Student: The target is a DUF4183 domain-containing protein from Bacillaceae, possibly just one domain of it: MERKKHDITKESRPRLMLPEIGRVEKWFKLSQKVNVTQFCTQSDGKKRVYNNKDAVIDHSTSMILDPCYVSYINLFVNGVLQPATLYEVKRGVLILKSADVPAKHVPLILQFIKIEP

The starting binder is an antibody Fv: VH: QLQLQESGPGLVKPSETLTLTCTVSGGSVSSGDDAWVWIRQPPGKGLEWIGHIAALESTNYNPSLKSRVTVSVDTSKNQFSLKLNSVAATDTALYYCARERSSKKRKDYLIWGQGTLVTVSS VL: QSALTQPASVSGSPGQSITISCTGTSSNIGSFFPVSWYQQHPGKAPELMIYKDSERPSGVSDRFSGSKSGNTASLTISGLQAEDEADYYCSSYTNNDRLVFGGGTKLTVL

The two are predicted to dock like this:
Amino acid sequence: MERKKHDITKESRPRLMLPEIGRVEKWFKLSQKVNVTQFCTQSDGKKRVYNNKDAVIDHSTSMILDPCYVSYINLFVNGVLQPATLYEVKRGVLILKSADVPAKHVPLILQFIKIEP
Amino acid sequence: QLQLQESGPGLVKPSETLTLTCTVSGGSVSSGDDAWVWIRQPPGKGLEWIGHIAALESTNYNPSLKSRVTVSVDTSKNQFSLKLNSVAATDTALYYCARERSSKKRKDYLIWGQGTLVTVSS
Amino acid sequence: QSALTQPASVSGSPGQSITISCTGTSSNIGSFFPVSWYQQHPGKAPELMIYKDSERPSGVSDRFSGSKSGNTASLTISGLQAEDEADYYCSSYTNNDRLVFGGGTKLTVL
Repeated sequence: MERKKHDITKESRPRLMLPEIGRVEKWFKLSQKVNVTQFCTQSDGKKRVYNNKDAVIDHSTSMILDPCYVSYINLFVNGVLQPATLYEVKRGVLILKSADVPAKHVPLILQFIKIEP
Repeated sequence: QLQLQESGPGLVKPSETLTLTCTVSGGSVSSGDDAWVWIRQPPGKGLEWIGHIAALESTNYNPSLKSRVTVSVDTSKNQFSLKLNSVAATDTALYYCARERSSKKRKDYLIWGQGTLVTVSS
Repeated sequence: QSALTQPASVSGSPGQSITISCTGTSSNIGSFFPVSWYQQHPGKAPELMIYKDSERPSGVSDRFSGSKSGNTASLTISGLQAEDEADYYCSSYTNNDRLVFGGGTKLTVL
């Protein structure tokens, strides 16, 4: 008849030696707060100017925010991060400046990031 | 220096359309840095945002008013306007226009007009 | 009702300090948006007292100070004077780019 086994019979393994708790926690716990929202839309294959009415509501956590409220902004076109020179953001407006317009139904994600001390 | 002046009727009958105009001097309504704002205050009550219009005629409205309100810009007259359809007694209020500028400058706040009283009464 | 919650009234005696609270949510005050505070005397337009949570415009007394922690902003008036008797409103934007105001606080100077 099999006797019950202690899981502590698992063989000891080298323990991870961690730095002093106080110093490690300060180093990994940044004093900064980070908030992230996103505005999601789709290309119609033609237009370069998007506004809040273009939001895919179910996928958006914010409208197109005034850039002055945030630390920086990312634009993803079909999942690909765009250089900042290829677009402009104003309050309630996204303007694409690339040579080509994204194909119809291509997702656009405008990500807003605020880092606070 | 920027100045904002509201104009429009002081009295409007129920079910009619209220139209107010804000004349801008010392600045341009076609500036890309600004939002042009309407706010109201019913007598003895608090402040209520109605809506605003920003760059490229991007508009946003208070959900409670959205079905009845339109904000627009007339660049040739350097004005922006509020249109509120189907008014009722509850639309009686002091109406303010305002400008909000980008925070990239150190002064990121609303500049208000003086306000104009609109009474909705038969 | 109001997206931002303020006490309906506060009172203080001349020379005292008082604080008016303004509590919102993670979608407005707790999100990206700076809080502004307005003072309104009867029959007058609102006047900006504090913007960007704690900044005073030119001409506003340093008796007025603002702060923010989490979802709550505070306006503090030190050295209370009779002319401080007024209505006070906080404001912020939301993630949906809507301007929201507190319900207002009537300050009475006893």

Where do they meet?

Tutor: Numbering runs sequentially along each chain; binder residues carry VH or VL, and all others are the target's. CDR-L1 lies against a largely hydrophobic patch that includes Leu65, Tyr69, Val70 and Phe112. CDR-L3 meets Ser62 and Met63, CDR-H2 lies along Lys90 to Val93, and both chains reach Arg91. Every structure here, and every gain, loss or tie in binding, is a computational estimate rather than a measurement.

Student: VL Asn95, in CDR-L3, rests against Ser62 and shares a backbone hydrogen bond with Met63. Does VL N95K leave binding increased, decreased or unchanged?

Tutor: Essentially unchanged, by prediction, so the parent sequence stays. Lysine keeps both interactions and also reaches Thr37, while VH Glu100 loses a hydrogen bond to Tyr69. A bond between backbones can plausibly survive a change of side chain.

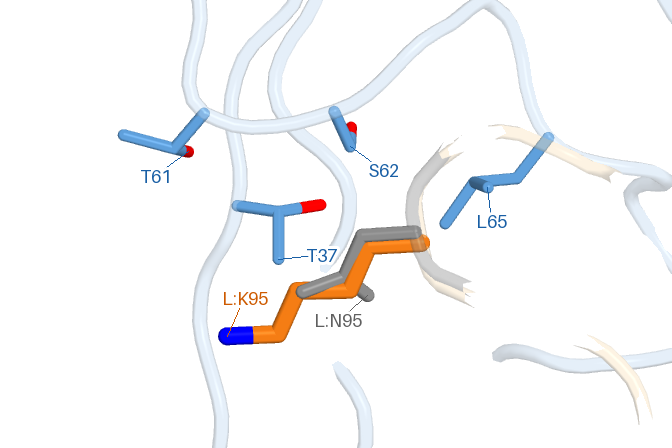
VL N95K beside Thr37, Thr61, Ser62 and Leu65, with the old side chain gray, the new one orange and target residues blue. Each close-up shows one of several predicted models, with close polar atoms joined by dashes; the description keeps to bonds found in a majority of the models.

Student: VL Phe33, in CDR-L1, lies against Leu65 and Tyr69. How does VL F33V look for binding?

Tutor: Poor; predicted binding deteriorates sharply. Valine holds no lasting contact with the target, and VH Ser58 and VH Glu100 lose their hydrogen bonds to it. Valine is probably too short to cover the surface the ring occupies.

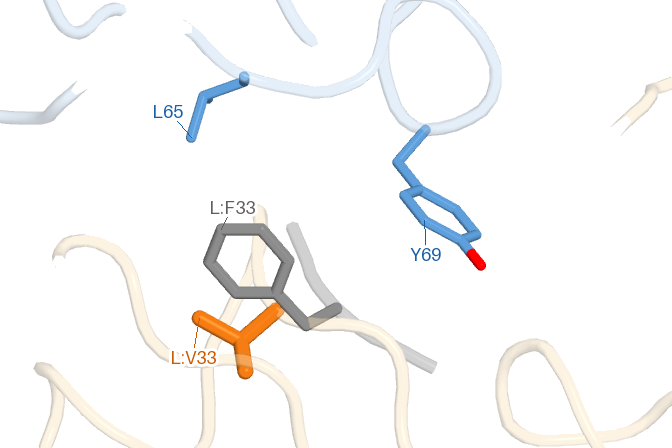
VL F33V with target Leu65 and Tyr69.

Student: VH Gly32, in CDR-H1, only grazes Lys90. Is VH G32S enhancing, neutral or detrimental for affinity?

Tutor: Neutral in the model, and it isn't kept. Serine grazes Lys90 just as lightly. This position seems to sit at the rim, where a small side chain fits without adding anything.

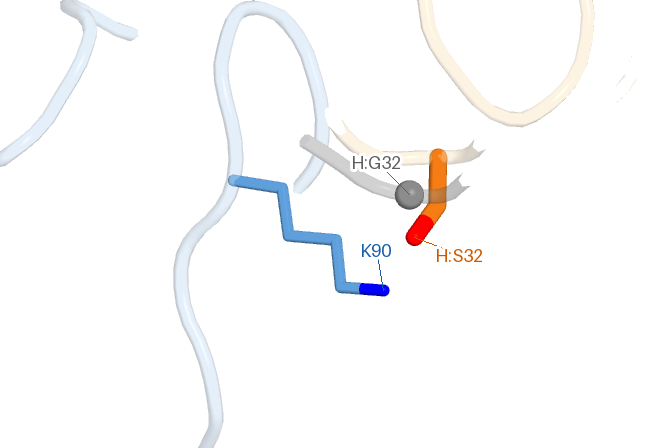
VH G32S with target Lys90.

Student: Back to VL Phe33 and its contacts with Leu65 and Tyr69. Can the VL F33I mutant out-bind the parent sequence?

Tutor: No, it is predicted to fall far short. No reliable bound arrangement emerges, so there are no new contacts to read. Together with valine, it suggests that being hydrophobic isn't enough here: a branched aliphatic side chain substitutes badly for a flat ring.

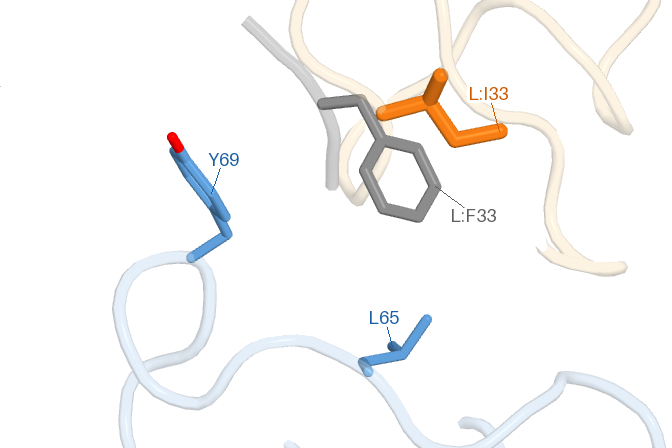
VL F33I with target Leu65 and Tyr69.

Student: VL F33Y adds a hydroxyl to that same ring against Leu65 and Tyr69. Is binding increased, decreased or unchanged?

Tutor: Increased, as computed, and this mutant becomes the parent sequence. Tyrosine keeps both contacts, touches Asp66 and hydrogen-bonds to its backbone. Among other adjustments, neighbouring VL Phe32 gains contact with Ile113 and a bond from its backbone to Lys114. The likely advantage is that the ring preserves the packing while its hydroxyl finds a polar partner.

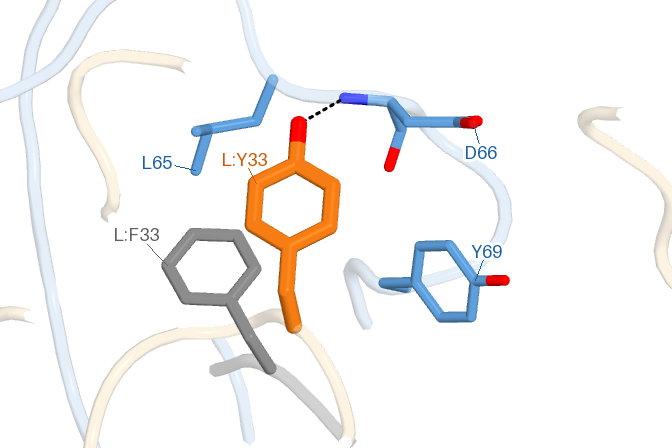
VL F33Y with target Leu65, Asp66 and Tyr69.

Student: VL Asn95 now touches Leu65 as well as Ser62, and still bonds to the Met63 backbone. How does VL N95I look?

Tutor: Poor; modelled binding drops steeply. The backbone bond survives, but the packing against Ser62 and Leu65 is gone. Since lysine is tolerated in the earlier parent sequence, the trouble may be shape or polarity: isoleucine branches right beside the backbone and offers no polar group.

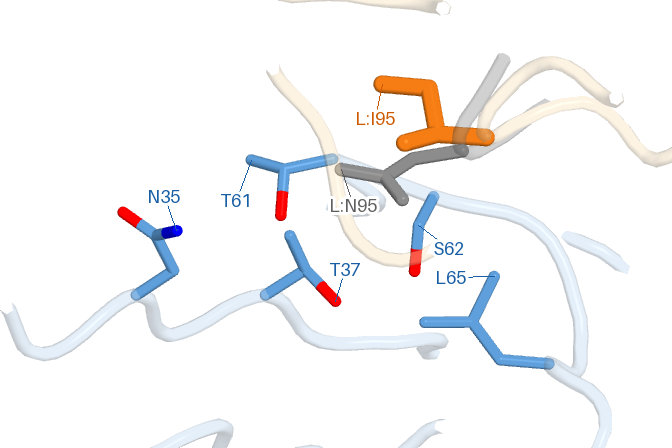
VL N95I with target Asn35, Thr37, Thr61, Ser62 and Leu65.

Student: VL Phe32 nestles among Asn35, Thr37, Leu65, Val70, Phe112, Ile113 and Lys114. How would you classify the effect of VL F32I on affinity?

Tutor: Detrimental, according to the prediction. Isoleucine stays in the patch, keeps the backbone bond to Lys114 and picks up Tyr69, but loses Thr37, Phe112 and Ile113. It probably fills only part of the space available to the ring.

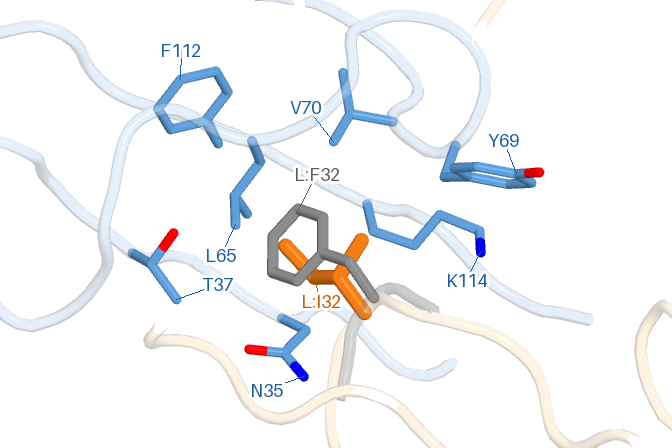
VL F32I with target Asn35, Thr37, Leu65, Tyr69, Val70, Phe112 and Lys114.

Student: VH Ala54, in CDR-H2, hardly reaches Arg91. Can the VH A54Y mutant out-bind the parent sequence?

Tutor: Yes, it is predicted to, and the replacement joins VL F33Y in the parent sequence. Tyrosine lies against Arg91 and Gly92 and hydrogen-bonds to Arg91, although VL Tyr93 gives up its own bond to that arginine and VH Thr59 loses one to Lys53. The larger side chain seems to cover surface that alanine leaves unused.

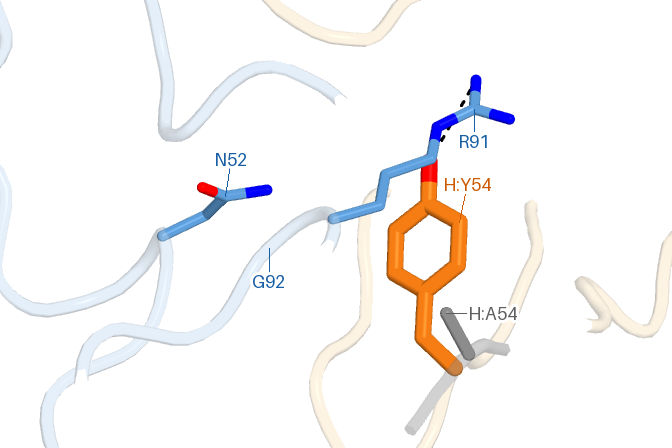
VH A54Y with target Asn52, Arg91 and Gly92.

Student: VL Asp97, in CDR-L3, forms a salt bridge with Arg91, hydrogen-bonds to Asn52 and touches Met63. Does VL D97N increase binding, decrease it or leave it unchanged?

Tutor: It greatly decreases predicted binding. The binder can't be placed on the target with any certainty, so its contacts are unknown. Asparagine is nearly the same size as aspartate but neutral, which points to the negative charge facing Arg91 as the important feature.

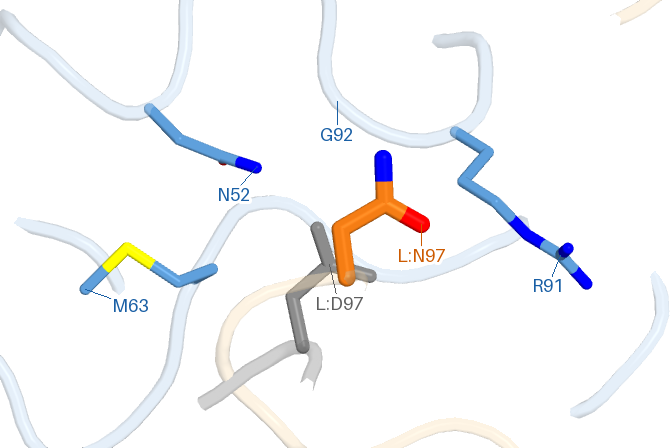
VL D97N with target Asn52, Met63, Arg91 and Gly92.

Student: VH Leu56, in CDR-H2, leans on Val93. What is the outlook for VH L56S?

Tutor: Poor; computed binding is much weaker. Serine makes no persistent contact with the target. A short polar side chain presumably can't replace the hydrophobic contact between leucine and valine.

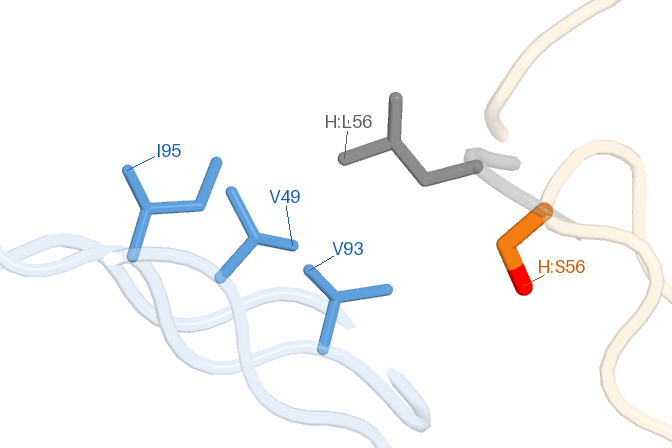
VH L56S with target Val49, Val93 and Ile95.

Student: VH Arg106, in CDR-H3, has no stable contact with the target. Is VH R106G enhancing, neutral or detrimental?

Tutor: Neutral for predicted affinity, so the parent sequence keeps its arginine. Glycine doesn't engage the target either. Removing a large charged side chain apparently costs little when it has no partner across the interface.

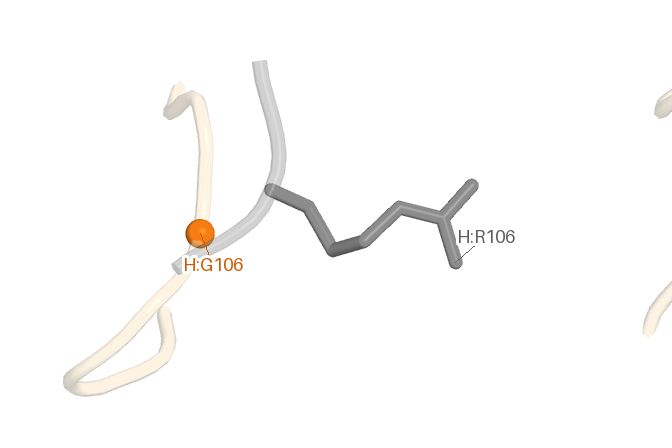
VH R106G, with no target residue close enough to be drawn.

Student: VH Glu100, in the same loop, forms a salt bridge with Arg91. Can the VH E100Y mutant bind better than the parent sequence?

Tutor: No, it falls far short in the model. Tyrosine only brushes Arg91, and the salt bridge is lost. The disturbance reaches CDR-L1, where VL Tyr33 loses Leu65 and its bond to Asp66, and VL Phe32 loses its bond to Lys114. VH Asp108 also ends up near the like-charged Asp66. The glutamate may help seat the whole Fv as well as pairing with the arginine.

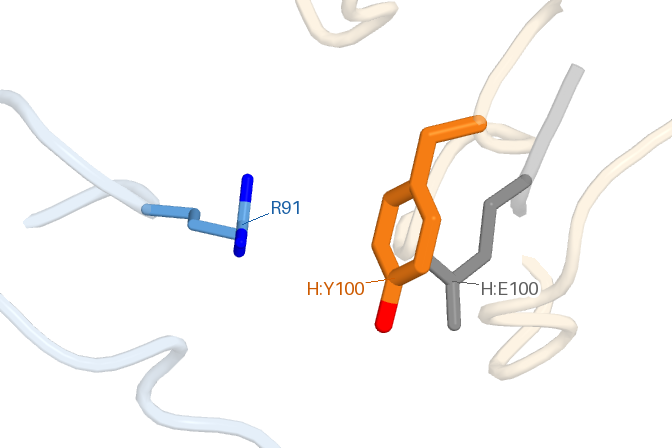
VH E100Y with target Arg91.

Student: VL F32Y adds a hydroxyl to the ring that sits among Leu65, Val70, Phe112 and their neighbours. Is binding increased, decreased or unchanged?

Tutor: Decreased, and by a large predicted margin. The binder shifts on the target, and the tyrosine touches Pro117 instead of the original patch. VL Tyr33 comes away from Leu65 and Asp66, while CDR-H3 moves against Tyr69. The patch probably has no room or suitable partner for a hydroxyl, even though the same addition helps one position along.

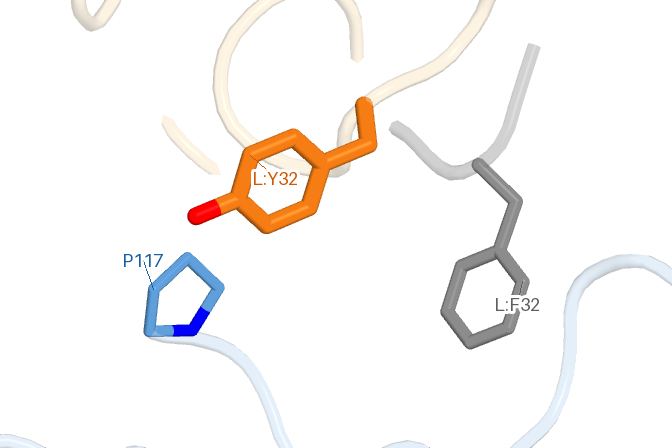
VL F32Y with target Pro117, the parent binder overlaid on the mutant's pose.

Student: And how does VL F32W look, with tryptophan replacing the phenylalanine in that patch?

Tutor: Poor; binding is expected to deteriorate badly. The binder shifts again, with tryptophan against Tyr69, Ile115 and Glu116, and VL Tyr33 again loses Leu65 and Asp66. The series suggests a snug hollow that isoleucine underfills, while tyrosine and tryptophan are too large or too polar to settle in it.

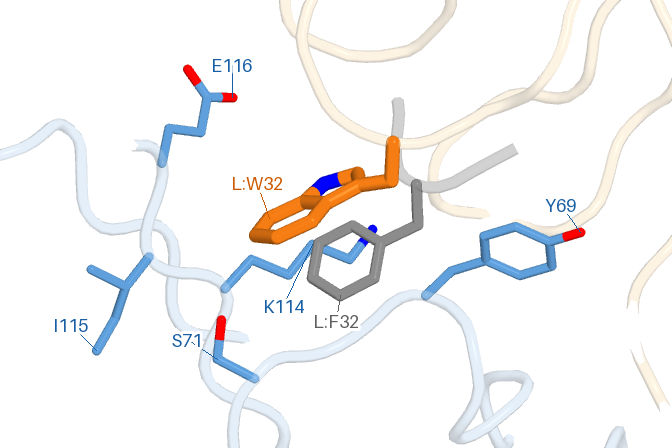
VL F32W with target Tyr69, Ser71, Lys114, Ile115 and Glu116, the parent binder overlaid on the mutant's pose.

Student: VH Ser58, in CDR-H2, touches Gly92 and hydrogen-bonds to its backbone. Would you call VH S58N enhancing, neutral or detrimental?

Tutor: Enhancing for modelled affinity, and it is carried into the parent sequence. Asparagine keeps the Gly92 interactions and also rests against Asn52, bonding to both its backbone and its side chain. Nearby, VH Leu56 gains packing and a bond from its backbone to Asn51. The longer amide, able to donate and accept hydrogen bonds, seems to bridge two stretches of the target.

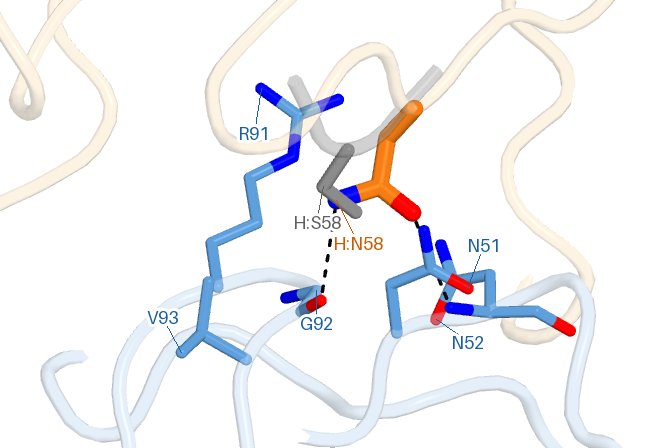
VH S58N with target Asn51, Asn52, Arg91, Gly92 and Val93.

Student: VH His52, also in CDR-H2, now makes only glancing contact with Arg91. How does VH H52L look for binding?

Tutor: Poor; predicted binding falls sharply. Leucine has no lasting target contact. VH Tyr54 trades a hydrogen bond with Asn52 for one with Arg91, and VH Leu56 loses Asn51. Histidine's own slight contact doesn't explain so large an effect; it may support the shape of the loop.

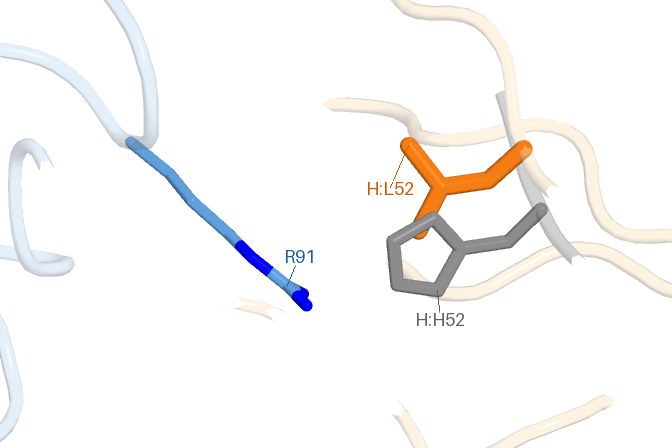
VH H52L with target Arg91.

Student: In this parent sequence, VH Leu56 touches Val49, Asn51 and Val93, and its backbone bonds to Asn51. Can a VH L56S mutant out-bind it?

Tutor: No, it is again computed to fall far short. Serine holds none of those contacts. VH Tyr54 and VH Asn58 also lose their bonds to Asn52, with VH Asn58 turning to Asn51. Leucine probably anchors the loop so that its polar neighbours line up with their partners.

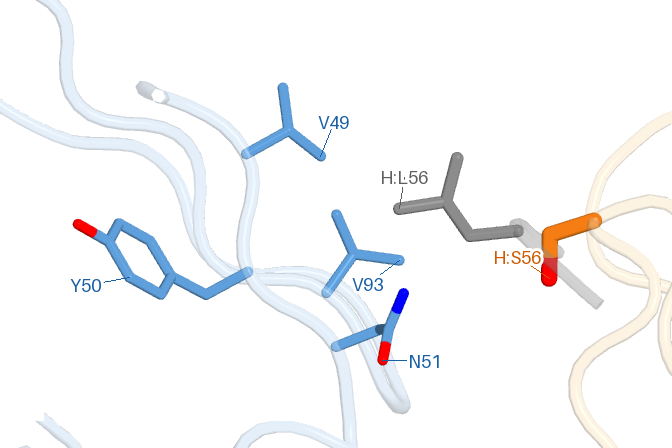
VH L56S with target Val49, Tyr50, Asn51 and Val93.

Student: Which design comes out best overall?

Tutor: The one carrying VL F33Y, VH A54Y and VH S58N. Its predicted binding is far better than the starting design's, and its interface is modelled with confidence. Its sequence is: VH: QLQLQESGPGLVKPSETLTLTCTVSGGSVSSGDDAWVWIRQPPGKGLEWIGHIYALENTNYNPSLKSRVTVSVDTSKNQFSLKLNSVAATDTALYYCARERSSKKRKDYLIWGQGTLVTVSS VL: QSALTQPASVSGSPGQSITISCTGTSSNIGSFYPVSWYQQHPGKAPELMIYKDSERPSGVSDRFSGSKSGNTASLTISGLQAEDEADYYCSSYTNNDRLVFGGGTKLTVL

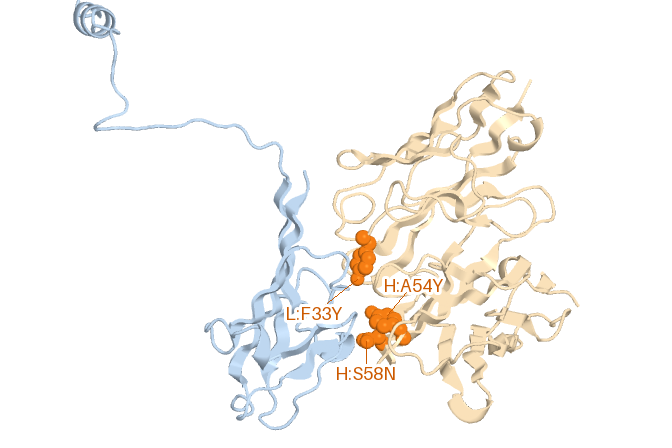
The final complex, with the target pale blue, the binder pale orange and the side chains that differ from the start as orange spheres.

Student: So what does this target want from a binder?

Tutor: In VL, the predictions favor two distinct aromatics: VL Phe32 filling the patch around Leu65, Val70 and Phe112, and VL Tyr33 lying against Leu65 and Tyr69 while bonding to the Asp66 backbone. VL Asn95 pairs with the Met63 backbone, where lysine also appears acceptable. Arg91 calls for negative charge: VL Asp97 forms the salt bridge in the final design, and VH Glu100 is worth keeping too.

In CDR-H2, they favor a hydrophobic anchor flanked by hydrogen bonders. VH Leu56 sits on Val49 and Val93, VH Tyr54 covers Arg91 and bonds to Asn52, and VH Asn58 links Asn52 with Gly92.

They argue against smaller aliphatics at either CDR-L1 aromatic, a larger ring at VL 32, isoleucine at VL 95, serine at VH 56 and removing the acids near Arg91. They also favor leaving VH His52 in place, however little of the target it touches.